# Fitting a Minibinder to a RimJ/RimL Acetyltransferase

The surface covered by the binder is formed by two helices, their neighbouring loops and a short stretch of strand. It mixes small nonpolar side chains with exposed backbone and charges of both signs. It belongs to a RimJ/RimL family protein N-acetyltransferase from Rhodobacterales.

Target sequence: MISPVTIPCPGAPIAEAARAALPVLRTQRLVLRAPELGDFALFKQLFSLPTAKFMGQPPDNEAIWAQFTNYTAGWTLRGDGMFTVCQNNTPVGFIFAGVEIGDQAIELGFFIAPEAQGQGIASEAATATLAHLRSLGPDQIVSYVAPENTASQALVAKLGGEQTGTLDGALVFSYPLDSDGGPEAYA

Starting binder, 87 residues: SEEEIESLKAQIRALRVEVQAKRDAVGDDPDAAEALEEDPTGMRFFILAGQLRVALRKASGGKPPENPLAGLTFAEAAPAIDRLLEQ

Predicted complex (target, then binder):
């Protein structure tokens, strides 16, 4: 059993200062921020779900921790990475907004806790994250969606994603970057 | 292709009736309305709308169509789709 959050952390002020420099996205009811050590409990919980197969299904707690830290490391290495999605100061999910090995472009990925599903949280968080990514001026933003993952396909379509191909069995969706997508200001 | 566009429009029109009926059935109950976000008919409706947008972009030589469902809930979706269906 690995529990990095229980080991005393004398360097916490350094980590807090680093996180304070990172983007915080705010919506009507959500705050999206870089992960904190305590968010690992929710991240680990999501890997116990059937949908974890779409997240690479790491074989043990050590692999789950490695993936949590990998998704977080982009903030210091690239300036992009995973957001923890919070409602009323409580983590309810994550939006990945970064790059992994094998990605064609900056990836937008979504993981919302089952008890928070059905409330439009994923759509609200993803809309804010997509706007943030567009403001950075990337060449391309994509999502990779398993053909069996109907909920994610619906969400990506709702966000304006367009299927452009496949990669290793996943559907690849690209998000238009210019204003030709119409006035999303109404949303 | 034109055949693909008309097939997608027909499927969306059929689902639009069901989406509207489910929306009407929940009335003013906000908890029931939120639960519709994970309804399989709604998921299929949004997927088909995305496919239609891709088909319309291809038919127009790359001109992006509007995304009238952007930011909308399931409950708001059925009346909003008309702008795509008219293209």
């Amino acid at each position: 059993m690995i529990s990095p959050v229980t080991i005393p952390c004398p360097g916490a002020p350094i980590a807090e200062a680093a996180r304070a420099a990172l983007p915080v996205l705010r919506t009507q009811r959500l705050v999206l921020r870089a992960p904190e050590l305590g968010d690992f409990a929710l991240f680990k919980q999501l890997f116990s779900l059937p949908t974890a197969k779409f997240m690479g299904q790491p074989p043990d707690n050590e692999a789950i921790w490695a993936q949590f830290t990998n998704y977080t490391a982009g903030w210091t290495l690239r300036g992009d990475g995973m957001f923890t999605v919070c409602q009323n100061n409580t983590p309810v999910g994550f939006i990945f907004a970064g790059v992994e090995i094998g990605d064609q472009a900056i990836e937008l990925g979504f993981f919302i806790a089952p008890e928070a599903q059905g409330q439009g949280i994923a759509s609200e968080a993803a809309t804010a994250t997509l706007a943030h990514l567009r403001s950075l001026g990337p060449d391309q933003i994509v999502s990779y969606v398993a053909p069996e993952n109907t909920a994610s396909q619906a969400l990506v379509a709702k966000l304006g994603g367009e299927q452009t191909g496949t990669l290793d069995g996943a559907l690849v969706f690209s998000y238009p970057l210019d204003s030709d997508g119409g006035p999303e200001a109404y949303a | 292709s034109e055949e693909e566009i008309e097939s997608l429009k027909a499927q969306i029109r059929a689902l639009r009736v069901e989406v509207q009926a489910k929306r009407d059935a929940v009335g003013d109950d906000p908890d029931a309305a939120e639960a519709l976000e994970e309804d399989p008919t709604g998921m299929r409706f949004f997927i088909l709308a995305g496919q239609l947008r891709v088909a319309l972009r291809k038919a127009s030589g790359g001109k992006p169509p509007e995304n009238p469902l952007a930011g909308l809930t399931f409950a708001e979706a059925a009346p909003a789709i008309d702008r795509l269906l008219e293209q």

All structures here are computed, and each mutation's effect is inferred from those models rather than measured. Every mutant is made from, and compared with, the best binder so far, called the reference.

## 1. R57Q

Binder R57, in helix 3, packs against target E162 and forms a salt bridge with it. Changing it to glutamine greatly loosens the predicted grip.

No reliable pose emerges. Glutamine is shorter and neutral, so the likely cost is the loss of a positive charge that reaches the acidic strand.

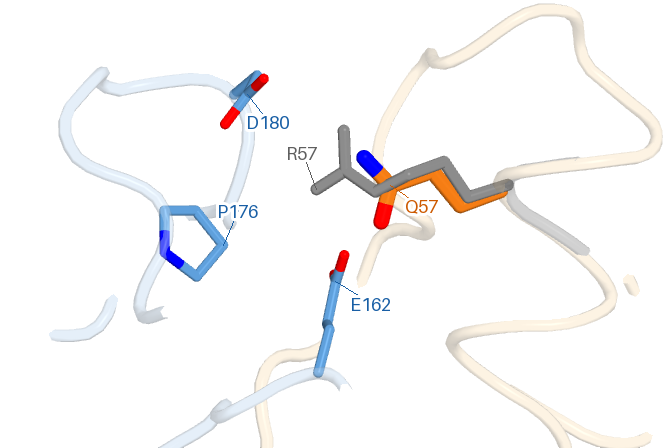
R57Q overlaid on the reference pose near target E162, P176 and D180, with the old side chain gray, the new one orange and target residues blue. Here and below, any dashes link polar atoms that lie close in one sampled model; only those that persist from model to model count as bonds in the text.

## 2. R53Y

One turn earlier, binder R53 also pairs with target E162 and hydrogen-bonds to the backbone of target G160. The modelled grip of the tyrosine mutant loosens sharply.

Its placement is uncertain. A rigid, uncharged ring probably suits this polar spot less well than a flexible arginine.

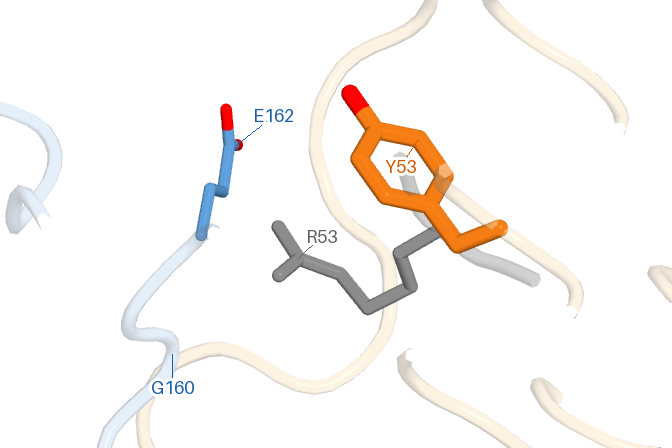
R53Y beside target G160 and E162.

## 3. E37K

Binder E37, in helix 2, forms a salt bridge with target K158. By the prediction, lysine here is a large loss for binding.

The complex can no longer be modelled with confidence. The mutation sets one positive charge beside another, making repulsion a plausible cause.

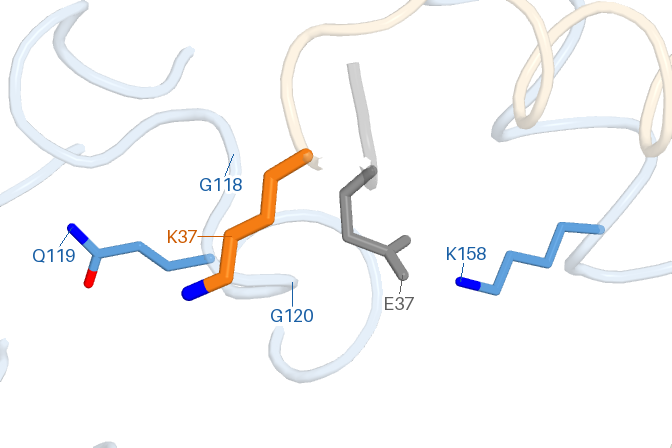
E37K overlaid on the reference pose near target G118, Q119, G120 and K158.

## 4. V54L

Binder V54, in helix 3, rests against target E162. In silico, leucine should lower affinity.

No dependable pose shows why. The longer side chain may crowd the glutamate that both neighbouring arginines engage.

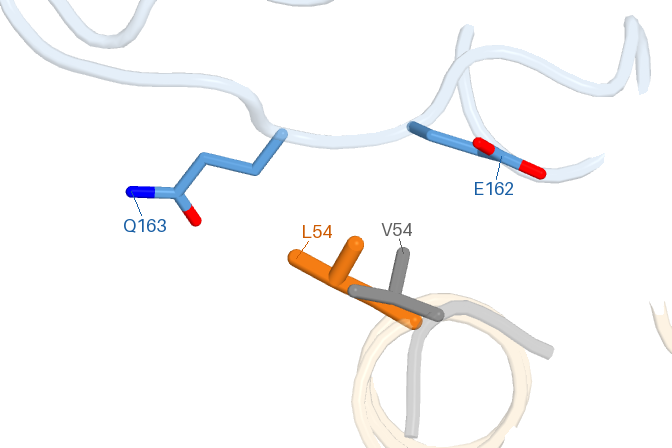
V54L beside target E162 and Q163.

## 5. N67F

Binder N67, in the loop after helix 3, only grazes target residues A157 to G160. With phenylalanine, predicted affinity stays about the same.

The ring finds no lasting partner. The pose shifts, and binder A70 gains a backbone hydrogen bond with target K158 and packing on target L159, without net benefit. The starting binder remains the reference.

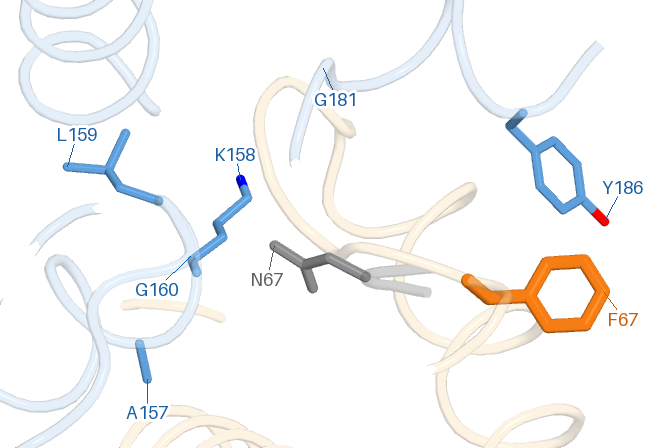
N67F with target A157 to G160, G181 and Y186.

## 6. E34D, F46Y and R53Y

Binder E34, in helix 2, pairs with target R29 and lies against target Q119. Binder F46, in helix 3, covers target A154 and K158, while R53 engages target G160 and E162. Together, the three mutations greatly worsen modelled binding.

The pose is unresolved. R53Y alone is enough to cause a large drop, so this mutant says little about the other two.

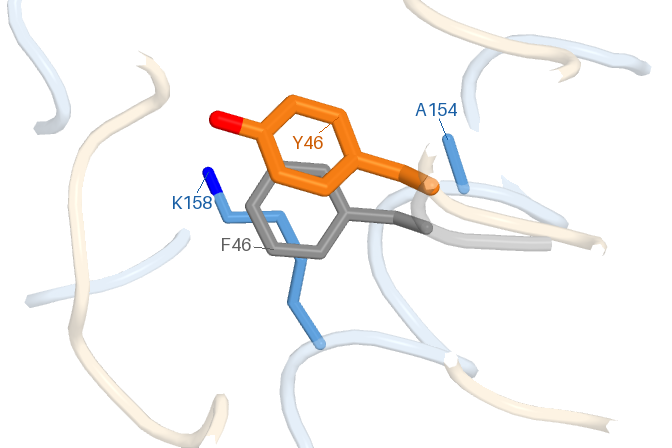
F46Y beside target A154 and K158.

## 7. P68A

Binder P68 lies in the loop and has no consistent contact with the target. Replacing it with alanine tightens the predicted grip.

Alanine has no consistent contact either, but the pose shifts. Removing proline's backbone constraint may let the loop settle differently. This mutant becomes the reference.

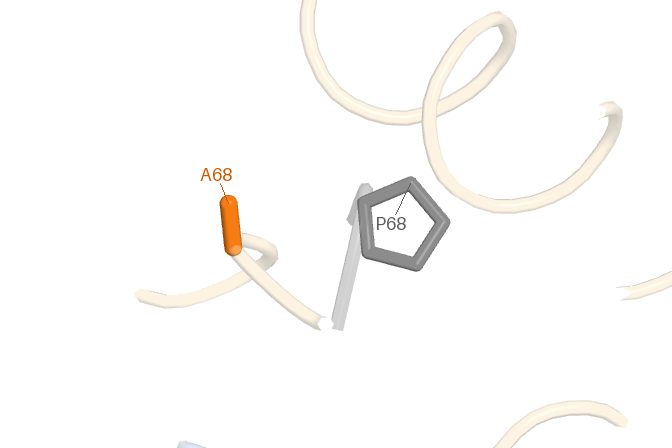
P68A, with the old binder overlaid on the new pose and no target residue close enough to draw.

## 8. A78V

Binder A78, in helix 4, makes no regular contact with the target. The computed grip of the valine mutant tightens.

V78 also stays clear of the target. As the pose shifts, binder L72 regains a backbone hydrogen bond to target K158 seen in the starting design, while binder R53 loses its bridge to target E162. The effect is presumably indirect, perhaps through packing within the binder. A78V joins P68A in the reference.

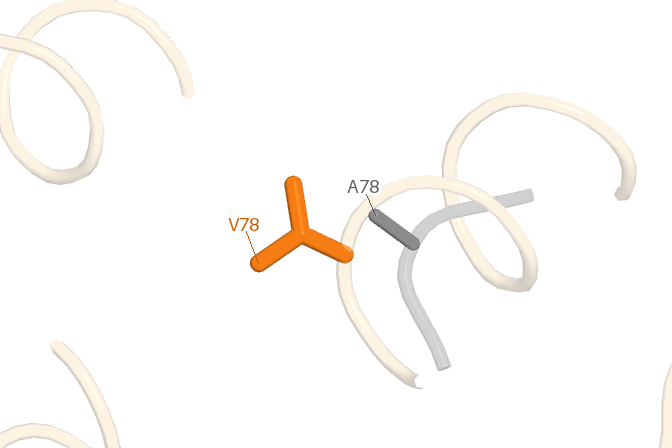
A78V, with no target residue close enough to draw.

## 9. G71S

Binder G71, in the loop, brushes target T127. In the model, serine is a large loss for binding.

S71 makes the same faint contact, but binder R57 loses a salt bridge to target D178 that the reference has acquired. The loop may need glycine's backbone freedom, although the contacts alone do not explain so large a drop.

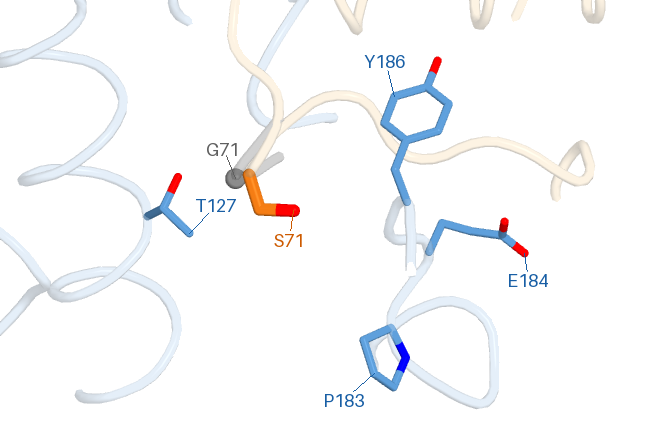
G71S with target T127, P183, E184 and Y186.

## 10. A35S, A68H and G71I

All three binder positions are marginal: A35, in helix 2, skims target G118, A68 skims target D180, G182 and P183, and G71 skims target T127. In silico, the combination should lower affinity.

S35 and H68 find no stable partners, and I71 just reaches target K158. Binder R53 recovers its bridge to target E162, to no avail. Losing the glycine may contribute, but the mutations cannot be separated.

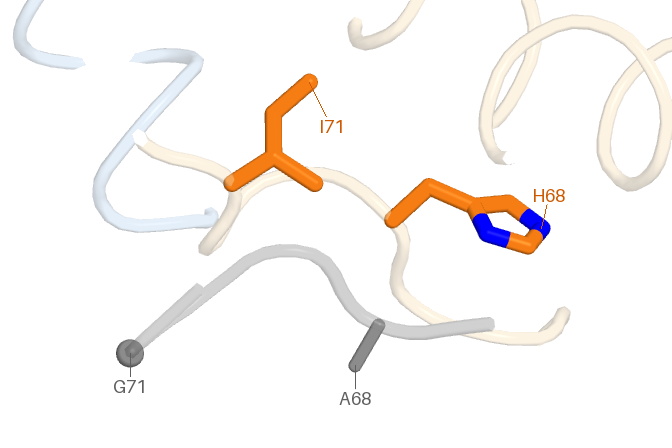
A68H and G71I, with the old binder overlaid on the new pose and no target residue close enough to draw.

## 11. G62K

Binder G62, early in the loop, lightly touches target D178. With lysine, predicted affinity goes down.

Despite its complementary charge, K62 forms no persistent contact. The pose shifts and binder R57 loses its bridge to target D178, suggesting that loop shape matters more here than an extra charge.

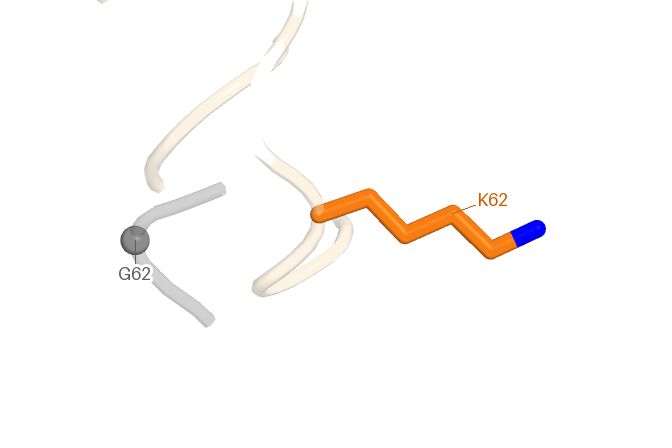
G62K, with the old binder overlaid on the new pose and no target residue close enough to draw.

## 12. A35L, E37G and A70T

Binder A35 grazes target G118, and binder E37 both packs and pairs with target K158. Binder A70, in the loop, bonds backbone to backbone with that lysine and rests on target L159. This set markedly worsens predicted binding.

L35 packs on target Q119, and T70 keeps the packing on target L159 while bonding to its backbone. Binder E34 gains a bridge to target K158, and binder E38 a bond to the backbone of target Q119. However, binder G37, L69, T70 and L72 all lose their former hold on target K158. Uncovering that lysine probably outweighs the gains, though no single mutation can be blamed.

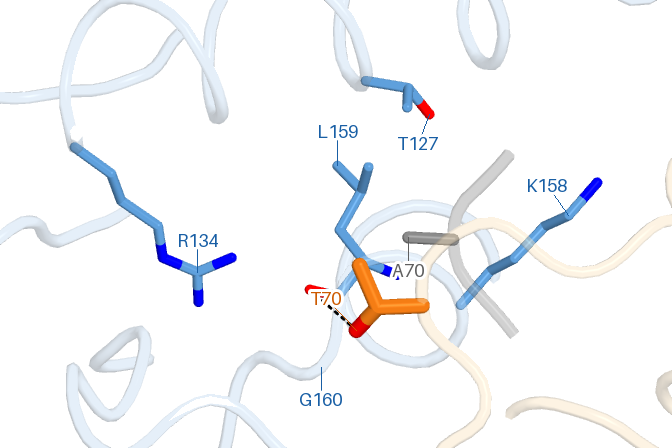
A70T with target T127, R134, K158, L159 and G160.

## 13. E37M, A68V and G71A

Binder E37 engages target K158, while binder A68 and G71 lightly touch the target's tail and T127, respectively. The three mutations together loosen the modelled grip.

M37 packs on target A154 and K158, V68 packs on target P176, and A71 still grazes target T127. In the shifted pose, binder D31 pairs with target R29 but nears the like-charged target E124, and binder E34 bonds to target S123. Binder L69 and A70 lose contacts with target K158, and binder R57 loses its bridge to target D178. The loop mutations could be masking useful packing by methionine.

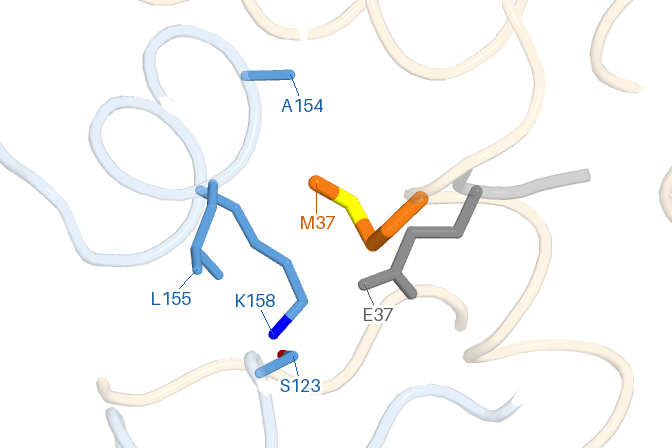
E37M with target S123, A154, L155 and K158.

## 14. M43F, F46M and A70K

Binder M43, in helix 3, lies across target T150, A151 and A154. Binder F46 covers target A154 and K158, and binder A70 holds target K158 and L159. The predicted grip of this mutant loosens greatly.

No convincing pose is found. Reshaped nonpolar contacts, a new positive charge near target K158, or both could be responsible.

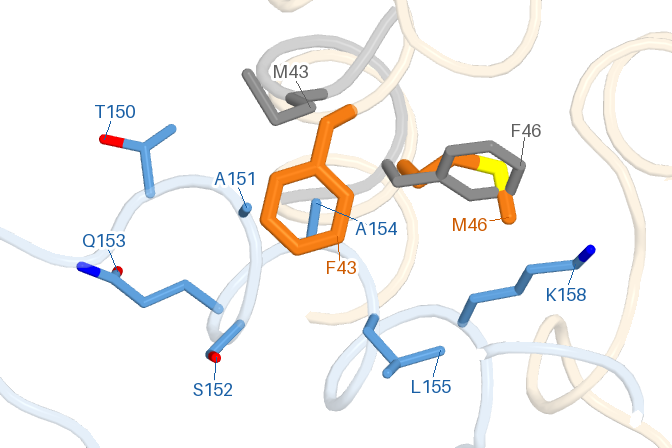
M43F and F46M overlaid on the reference pose near target T150 to L155 and K158.

## 15. E37K, R57G and A68T

Binder E37 pairs with target K158. Binder R57 bridges target E162 and D178 and packs on target P176, while binder A68 grazes the target's tail. As computed, these mutations are a large loss for binding.

The binder has no trustworthy placement. E37K and removal of R57 are each damaging in earlier mutants, so the role of A68T is unknown.

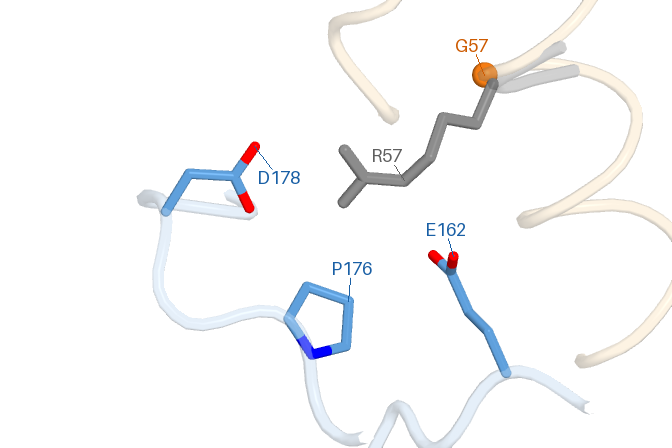
R57G overlaid on the reference pose near target E162, P176 and D178.

## 16. A14E, E37L and R44E

Binder A14, in helix 1, and R44, in helix 3, have no sustained target contacts, whereas E37 packs and pairs with target K158. In silico, the combination should raise affinity greatly.

L37 packs on target A154, L155 and K158, while neither new glutamate holds the target. The pose shifts, and binder D31 packs and pairs with target R29, though close to target E124. Binder F46 leaves target A154, and binder A70 releases target K158 and L159.

Leucine plausibly fits the nonpolar patch beside the lysine's hydrocarbon stem well enough to replace a salt bridge. The glutamates may also act indirectly, so leucine cannot take sole credit. All three mutations enter the reference.

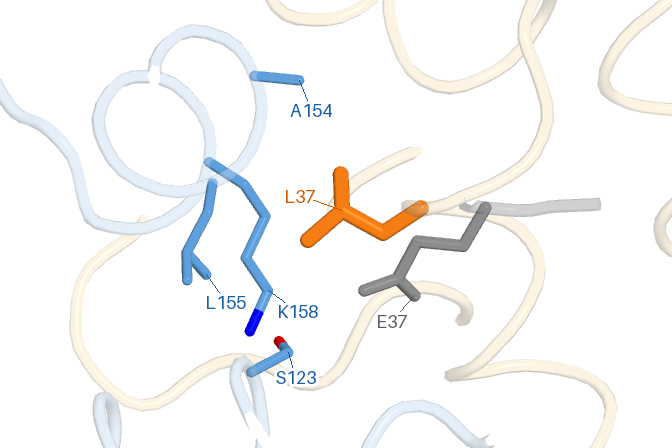
E37L with target S123, A154, L155 and K158.

## 17. A68P

Binder A68 now just touches target D180. With proline restored, predicted affinity goes down.

P68 packs on target Y186, but binder R57 loses its bridge to target D178. As in mutant 7, alanine is preferred, probably because it constrains the loop less. The reference is unchanged.

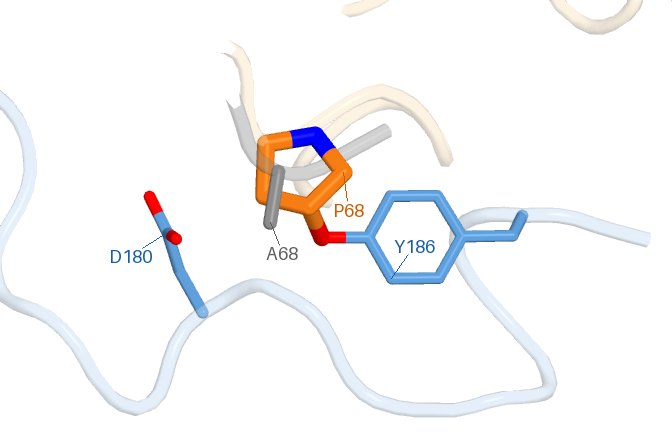
A68P beside target D180 and Y186.

## The resulting design

Mutant 16, carrying A14E, E37L, R44E, P68A and A78V, is the best overall. It has a confidently modelled interface and is predicted to bind far better than the starting design.

Final binder: SEEEIESLKAQIRELRVEVQAKRDAVGDDPDAAEALLEDPTGMEFFILAGQLRVALRKASGGKPPENALAGLTFAEAVPAIDRLLEQ

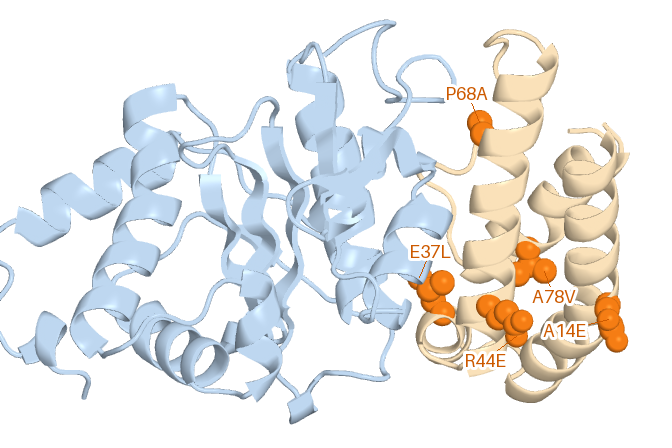
The final complex, with the target pale blue, the binder pale orange and side chains that differ from the start as orange spheres.

## What the target wants

The predictions favor nonpolar cover for the target helix running from T150 to K158, supplied by binder L37, M43, F46 and I47. Target K158 is central: binder L69 also packs on it, E34 pairs with it and the L72 backbone bonds to it. Leucine at binder position 37 is supported only in combination, while lysine there is strongly disfavored.

On one flank, they favor binder arginines at 53 and 57 facing target E162, with compact V54 between them and R57 also reaching target D178. On the other, the best model uses acidic binder residues: D31 meets target R29, E34 meets target S123, and E38 bonds to the target backbone from G118 to G120.

Away from the main contacts, the predictions favor binder G62, A68, G71 and V78. They argue against replacing either arginine or those loop glycines, lengthening V54, or restoring proline at 68.